Substitutions in a nanobody against a bacterial GAK system protein

The target is a bacterial GAK system XXXCH domain-containing protein, possibly just one domain of it. The site is a mostly helical surface rich in charged side chains, with a short loop between helical stretches.

Target sequence: MLESKKRMSQYYSDLKSALEKGKGDPETIFRDFEKASRDFLGETGKVPREVGDDFLKQVARVGAKIKAGDLAGAREEYGALKDRKKSCHNEYKD

Starting nanobody (VHH): QVQLVESGGGLVQAGGSLTLSCVASGRRLYAYSMGWFRQAPGKEREFVAAITSVEGTTNYADSVKGRFTISRDDAKNTVYLQMNSLKPEETAVYYCAAGPTYITSATEEEYDYWGQGTQVTVSS

The predicted pose of the binder on its target:
């Protein structure tokens, strides 16, 4: 298992806690989540480009809401990540 | 582990052209925006150009607009910098960098991975 996938999953969970429960700084956690996601998608050859592109676009939407200070909007955009993250991980085998 | 390796530097006369390449190994570059920076002797490293991963949106330093072109070929895992009408003040070590996917950042601190650089020397 790629280390970046483990970090991506951990930061995905941390980001949920920051956006829903106010635990931690969402901007810092988002930067770590975004980096882990890029690293995972760049390291694995198993996720098709189109699936990876769609996921990263949704990550960017979450980031835009956080940067604007719109935490309610960030929570909505974060909700749309779940199926996309699942799709990336389903394409990743081994 | 990603490795970025620049090439194509060398000695060129003022007014001439060079194409720099940056090849990545260990990772698919499509997930990253890519940038070129340069550092002249005794100066701080400065932004030259950047290109986003998905849409190919570009950003250039004012000093190079119209003369330099950044491009990418994700199938070859390579980013390029075409430099035309070169000036002596563009003598520098040129660095390739990888960072956030949808941001054409001019700020070097935003880039996570860096190459070792390639020397470009522009003679009068």
């Amino acid at each position: 298992m790629l280390e970046s996938k483990k970090r991506m999953s951990q930061y995905y969970s941390d980001l949920k806690s920051a956006l829903e429960k106010g635990k931690g700084d969402p901007e810092t956690i988002f930067r770590d989540f975004e980096k882990a996601s890029r690293d995972f998608l760049g390291e694995t050859g198993k996720v098709p480009r189109e699936v990876g592109d769609d996921f990263l676009k949704q990550v960017a939407r979450v980031g835009a809401k956080i940067k604007a200070g719109d935490l309610a909007g960030a929570r909505e955009e974060y909700g749309a990540l779940k199926d996309r993250k699942k799709s990336c991980h389903n394409e990743y085998k081994d | 582990q990603v490795q970025l390796v620049e090439s194509g530097g060398g000695l060129v006369q003022a007014g001439g052209s060079l194409t720099l390449s940056c090849v990545a190994s260990g990772r698919r570059l499509y997930a990253y925006s890519m940038g070129w920076f340069r550092q002249a002797p005794g100066k701080e490293r400065e932004f030259v150009a950047a290109i986003t991963s998905v849409e190919g949106t570009t950003n250039y330093a004012d000093s190079v607009k119209g003369r330099f072109t950044i491009s990418r070929d994700d199938a070859k895992n390579t980013v390029y910098l075409q430099m035309n009408s070169l000036k002596p003040e563009e003598t520098a070590v040129y660095y390739c960098a990888a960072g956030p996917t949808y941001i054409t950042s001019a700020t070097e601190e935003e880039y996570d991975y860096w190459g070792q650089g390639t020397q470009v020397t522009v003679s009068s």

All structures and binding effects here are computed, and none has been measured. Numbering runs sequentially along each chain, with no antibody scheme. Substitutions are always in the nanobody, and each variant is built on and compared with the current lead, initially the starting design.

Tyr113Asn changes a CDR3 tyrosine that hydrogen-bonds to target Lys35 and Asp39. My read on the prediction is probably no real difference in affinity, so the lead stands. The shorter asparagine finds no lasting partner, which suggests those bonds contribute little.

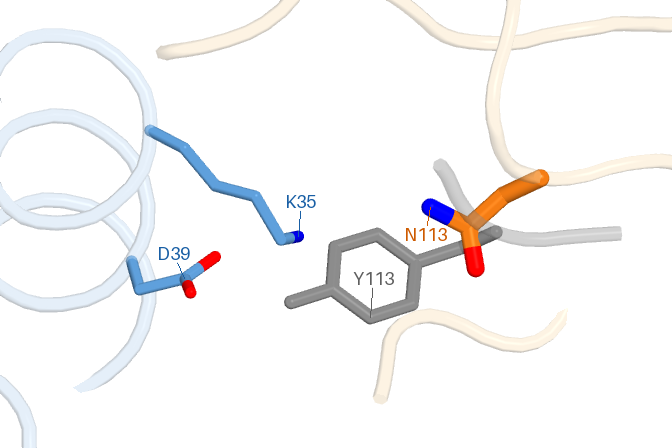
Tyr113Asn beside target Lys35 and Asp39, with the old side chain gray, the new one orange and target residues blue. These views use one predicted model apiece and draw its polar contacts as dashes; the text follows the consensus of the predictions, so the two can differ.

Thr101Tyr/Tyr102Asn changes CDR3 neighbors: the threonine rests on target Arg38 and Leu56, the tyrosine on target Leu56 and Lys57. The predicted effect is to improve binding greatly, and this becomes the current lead. Tyr101 takes over the packing against target Leu56 and Lys57 and adds a backbone hydrogen bond to target Glu34, while Asn102 only grazes target Ala60. The ring may fit better one position earlier, though this pair cannot apportion the credit.

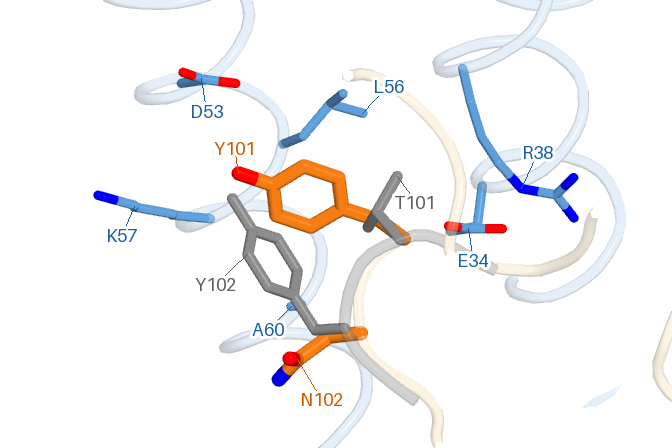
Thr101Tyr/Tyr102Asn with target Glu34, Arg38, Leu56, Lys57 and Ala60.

Gly26Lys/Tyr113Asp alters a CDR1 glycine that brushes target Glu43 and the tyrosine bonded to target Lys35 and Asp39. The pair is predicted to compromise affinity and is dropped. Lys26 makes only glancing contact. Asp113 forms a salt bridge with target Lys35 but sits near target Asp39. Since neutral asparagine was tolerated here, repulsion is plausible, although Lys26 may share the blame.

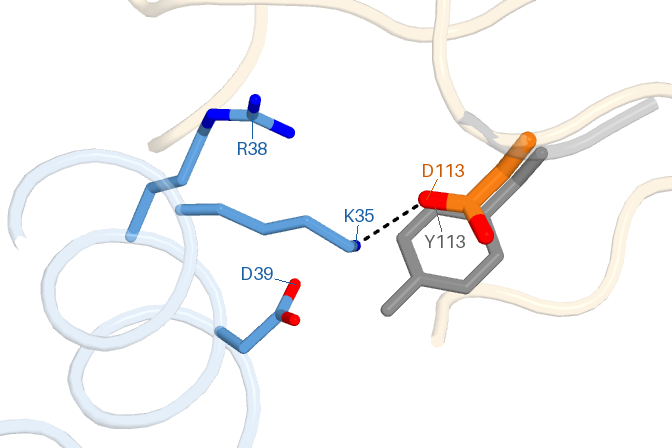
Tyr113Asp with target Lys35, Arg38 and Asp39.

Arg28Tyr/Glu109Tyr replaces a CDR1 arginine that hydrogen-bonds to the backbone of target Leu41, Thr44 and Val47, and a CDR3 glutamate with no steady contact. This variant is expected to lose a great deal of affinity and is set aside. Tyr28 lies against the target loop, keeping a backbone-to-backbone bond with target Gly42 but losing the arginine's side-chain bonds. Tyr109 scarcely reaches target Arg31. Either change could be responsible.

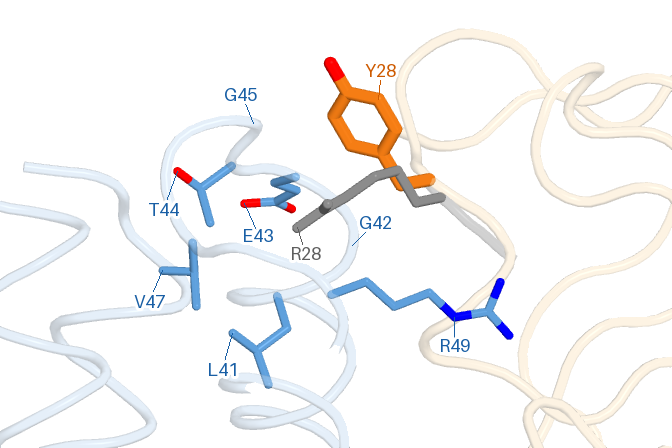
Arg28Tyr beside target Leu41, Gly42, Thr44, Gly45 and Val47.

Gly99Ala adds a methyl group to a CDR3 residue in marginal contact with target Arg38. As a result, predicted affinity increases, and the variant becomes the current lead. Ala99 has no steady target contact itself, but nanobody Ala31 gains a backbone hydrogen bond to target Arg38 and packing on target Leu41, while some other packing goes. I suspect an indirect benefit, with alanine restricting a flexible loop.

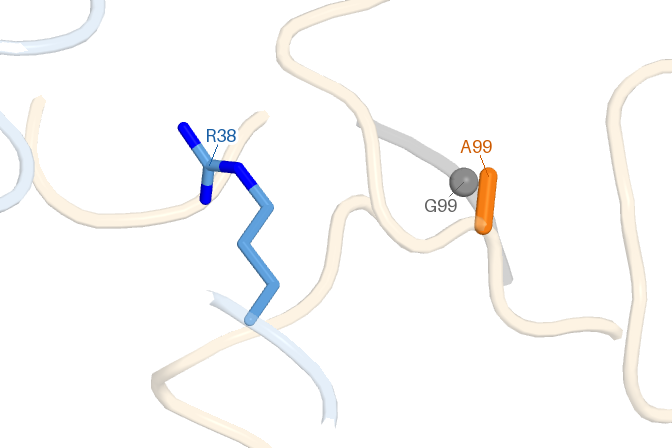
Gly99Ala near target Arg38.

Arg28Phe changes only the arginine that grips the target's backbone around Thr44. My read on this prediction is probably no real change in affinity, and the lead keeps arginine. Phe28 retains the backbone bond to target Gly42 and lies over it, Thr44 and Gly45. Glycines leave backbone exposed to a flat ring, so packing may compensate for the lost hydrogen bonds.

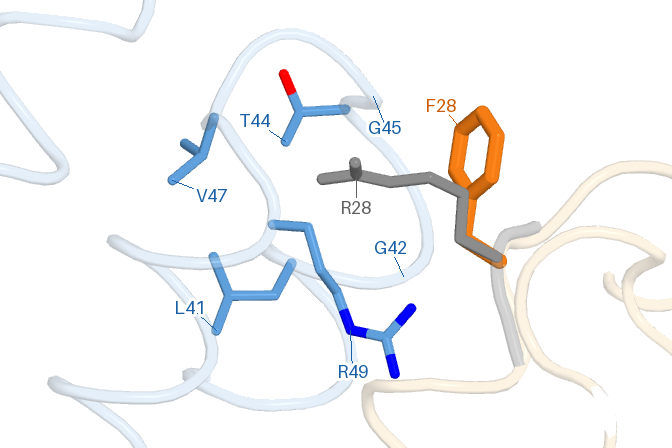
Arg28Phe with target Leu41, Gly42, Thr44, Gly45 and Val47.

Asp112Trp removes a CDR3 aspartate that forms a salt bridge with target Lys35. It does essentially nothing to modelled binding, so aspartate stays. Tryptophan packs against the same lysine, whose long aliphatic stem apparently makes a ring a fair exchange for a charge.

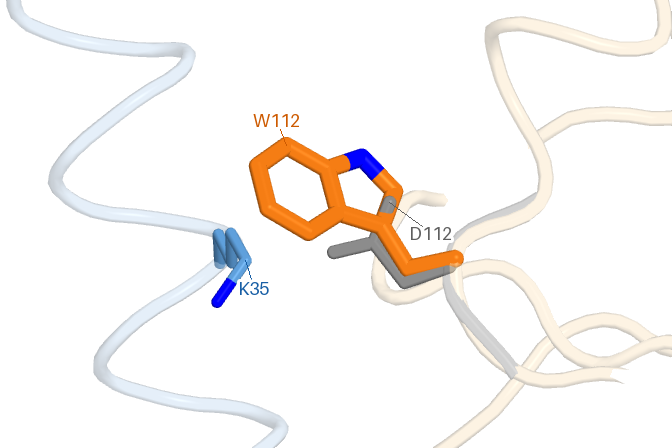
Asp112Trp beside target Lys35.

Arg28Gly/Tyr32Phe strips away the arginine at the target loop and the hydroxyl of a CDR1 tyrosine that bonds to target Asp39 and packs on target Arg38 and Gly42. The pair is predicted to compromise affinity severely and is rejected. Gly28 keeps only the backbone bond to target Gly42, and Phe32 only the packing on target Arg38. New contacts from nanobody Tyr30 evidently do not compensate, and the two losses cannot be separated.

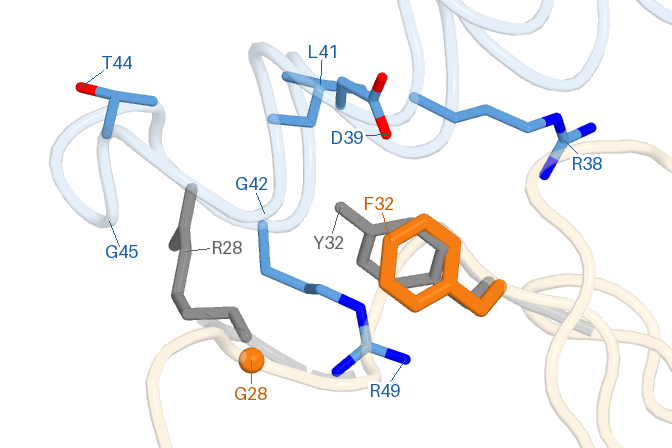
Arg28Gly/Tyr32Phe with target Arg38, Asp39, Leu41, Gly42 and Thr44.

Pro100Ile replaces a CDR3 proline resting on target Lys35. The variant is expected to lose much of its affinity, and proline stays. The model gives no reliable placement, so contacts cannot explain the result, though proline's rigid backbone may shape the loop.

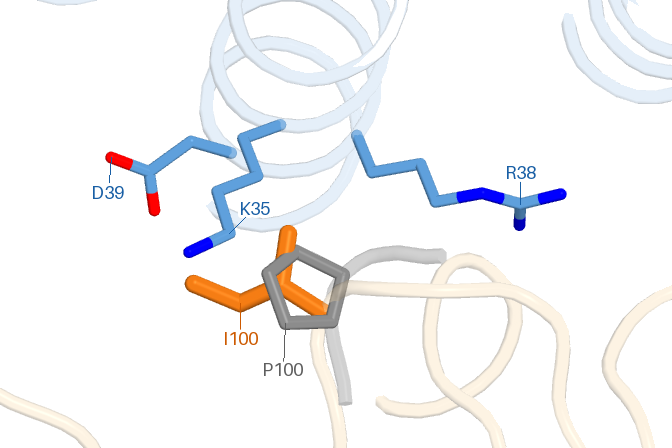
Pro100Ile near target Lys35, Arg38 and Asp39.

Tyr101Asp changes a tyrosine that, in the current lead, now lies against target Arg31, Glu34 and Lys35. As a result, predicted affinity falls sharply, and the lead is unchanged. Asp101 forms a salt bridge with target Lys35 but approaches target Glu34, and nanobody Asn102 loses its backbone bond to that glutamate. Lost ring packing and like-charge repulsion probably both count.

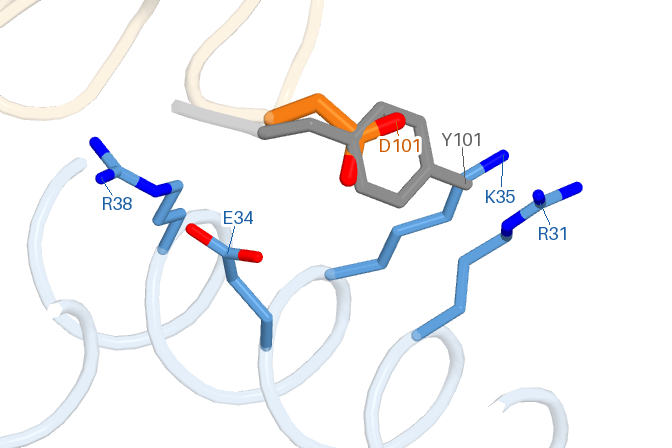
Tyr101Asp with target Arg31, Glu34, Lys35 and Arg38.

Pro100Leu returns to the proline on target Lys35. I read the prediction as a large loss in affinity, so it is not kept. Leucine touches more, reaching target Lys35, Arg38 and Asp39, but nanobody Tyr32 loses its contacts with the latter two. Together with isoleucine, this suggests the position needs proline's compactness or backbone constraint.

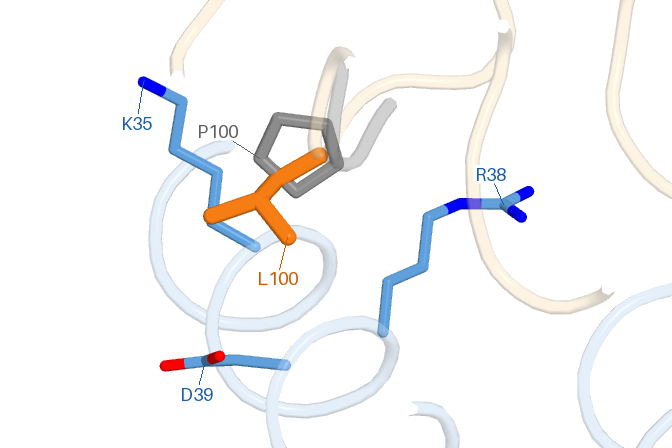
Pro100Leu with target Lys35, Arg38 and Asp39.

Arg27Ile replaces a CDR1 arginine that forms salt bridges with target Asp39 and Glu43 and packs on target Gly42 and Glu43. Its predicted effect is to improve binding, making it the current lead. Ile27 simply packs on target Gly42, as nanobody Arg28 now does too, while several other contacts disappear. The contacts do not readily explain the gain; perhaps the salt bridges barely repaid the cost of ordering and desolvating an arginine.

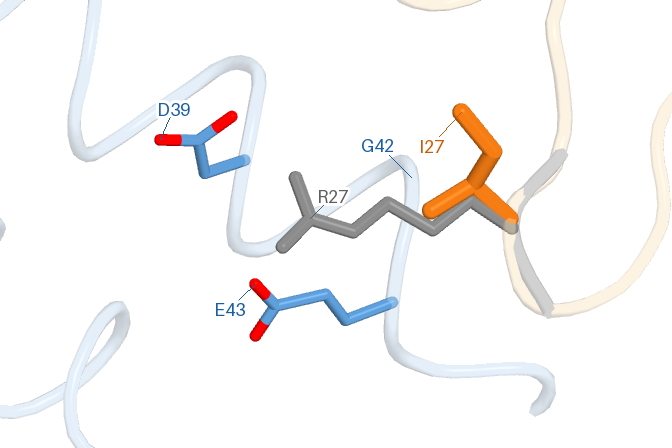
Arg27Ile with target Asp39, Gly42 and Glu43.

Ala31Val enlarges a CDR1 alanine that sits against target Arg38 and Leu41, with a backbone bond to the former. The substitution is predicted to compromise affinity badly and is discarded. Valine keeps those contacts and adds target Gly42 and Leu56, but nanobody Tyr30 loses target Gly52, and nanobody Val54 loses target Asp53 and Leu56. The branched side chain probably props its neighbors off the surface.

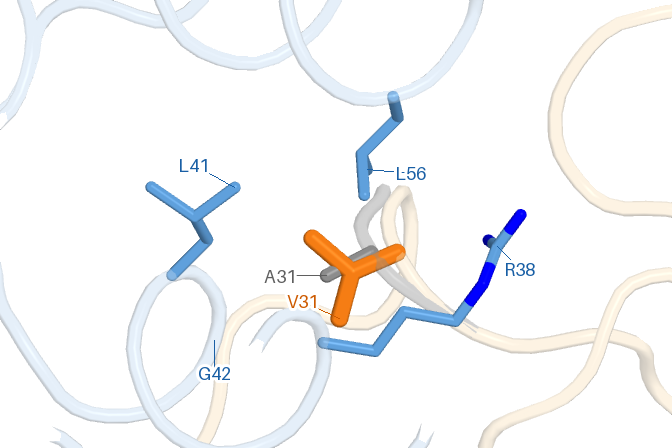
Ala31Val among target Arg38, Leu41, Gly42 and Leu56.

Tyr101Thr restores the original residue in place of a tyrosine that hydrogen-bonds to target Arg31 and packs on it, Glu34 and Lys35. The variant is expected to lose affinity, so tyrosine stays. Threonine reaches only target Lys35, and nanobody Asp112 loses its salt bridge there. With Asn102 retained, this shows that the tyrosine itself contributes, probably by spanning those long side chains.

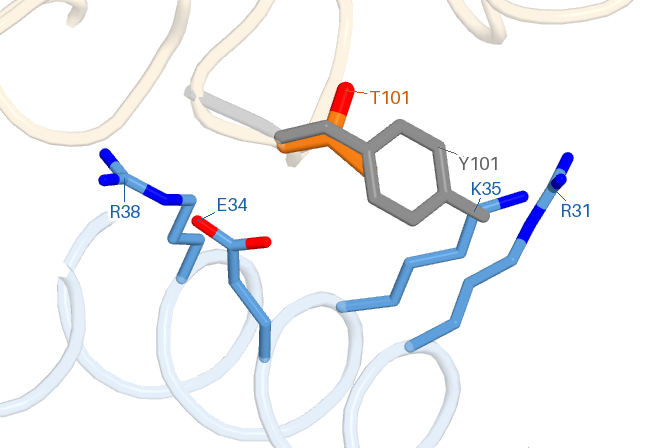
Tyr101Thr with target Arg31, Glu34, Lys35 and Arg38.

Arg28Tyr/Tyr101His changes both the arginine bonded to the target loop and the tyrosine across target Arg31, Glu34 and Lys35. As a result, computed affinity decreases, and the lead stands. Tyr28 packs on target Gly42 and Gly45 without the arginine's side-chain bonds. His101 preserves the packing and hydrogen-bonds to target Arg31 and Glu34. Neither the contacts nor the pairing identifies a clear cause.

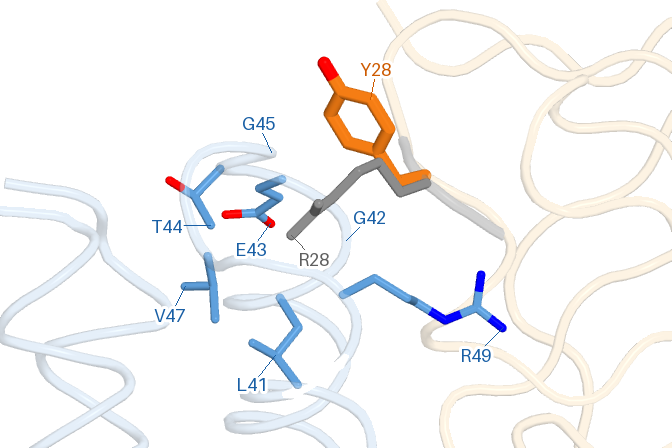
Arg28Tyr near target Leu41, Gly42, Thr44, Gly45 and Val47.

Arg28Ala shortens the arginine that bonds to the backbone of target Leu41, Thr44 and Val47. My read on the prediction is probably a loss in affinity, so arginine stays. Only the backbone bond to target Gly42 survives. Unlike phenylalanine, alanine seems too small to replace the hydrogen bonds with packing.

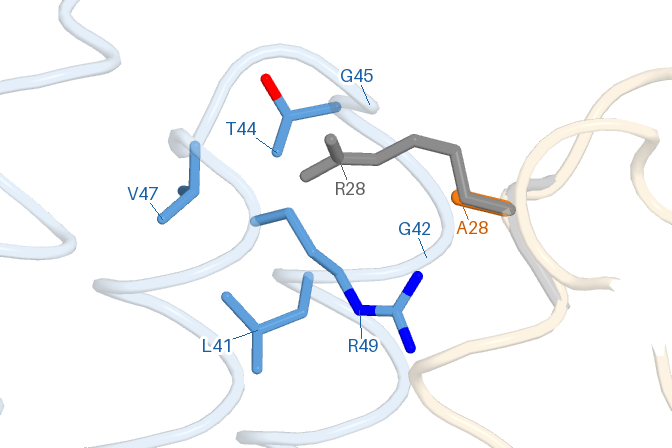
Arg28Ala with target Leu41, Gly42, Thr44, Gly45 and Val47.

The best design overall is Arg27Ile/Gly99Ala/Thr101Tyr/Tyr102Asn, predicted to bind far better than the start, with a confidently modelled interface.

Final nanobody: QVQLVESGGGLVQAGGSLTLSCVASGIRLYAYSMGWFRQAPGKEREFVAAITSVEGTTNYADSVKGRFTISRDDAKNTVYLQMNSLKPEETAVYYCAAAPYNITSATEEEYDYWGQGTQVTVSS

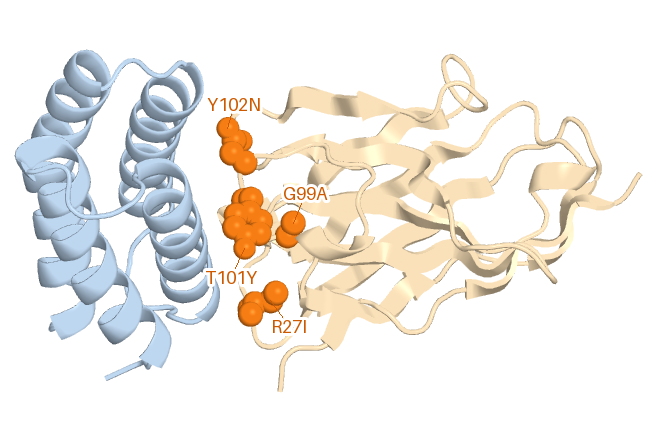
The final complex, with the target pale blue, the nanobody pale orange and side chains that differ from the start as orange spheres.

The predictions favor a nanobody that grips the target loop with CDR1 and covers target Arg31, Glu34 and Lys35 with CDR3. In CDR1, they favor isoleucine over arginine at 27, arginine or phenylalanine at 28, and a small alanine at 31 against target Arg38 and Leu41. In CDR3, they favor alanine at 99, proline at 100 and tyrosine at 101, followed by Asn102, whose backbone bonds to target Glu34. Nanobody Tyr30, Tyr32, Ser53, Val54, Asp74 and Glu110 also contact the target, but none was tested alone. Positions 112 and 113 tolerate tryptophan and asparagine respectively.

The predictions argue against small residues at 28, extra bulk at 31, branched aliphatic replacements for Pro100, and acidic side chains beside target Glu34 or, less certainly, Asp39. Although this surface is highly charged, fit and loop shape appear to count for more than additional salt bridges.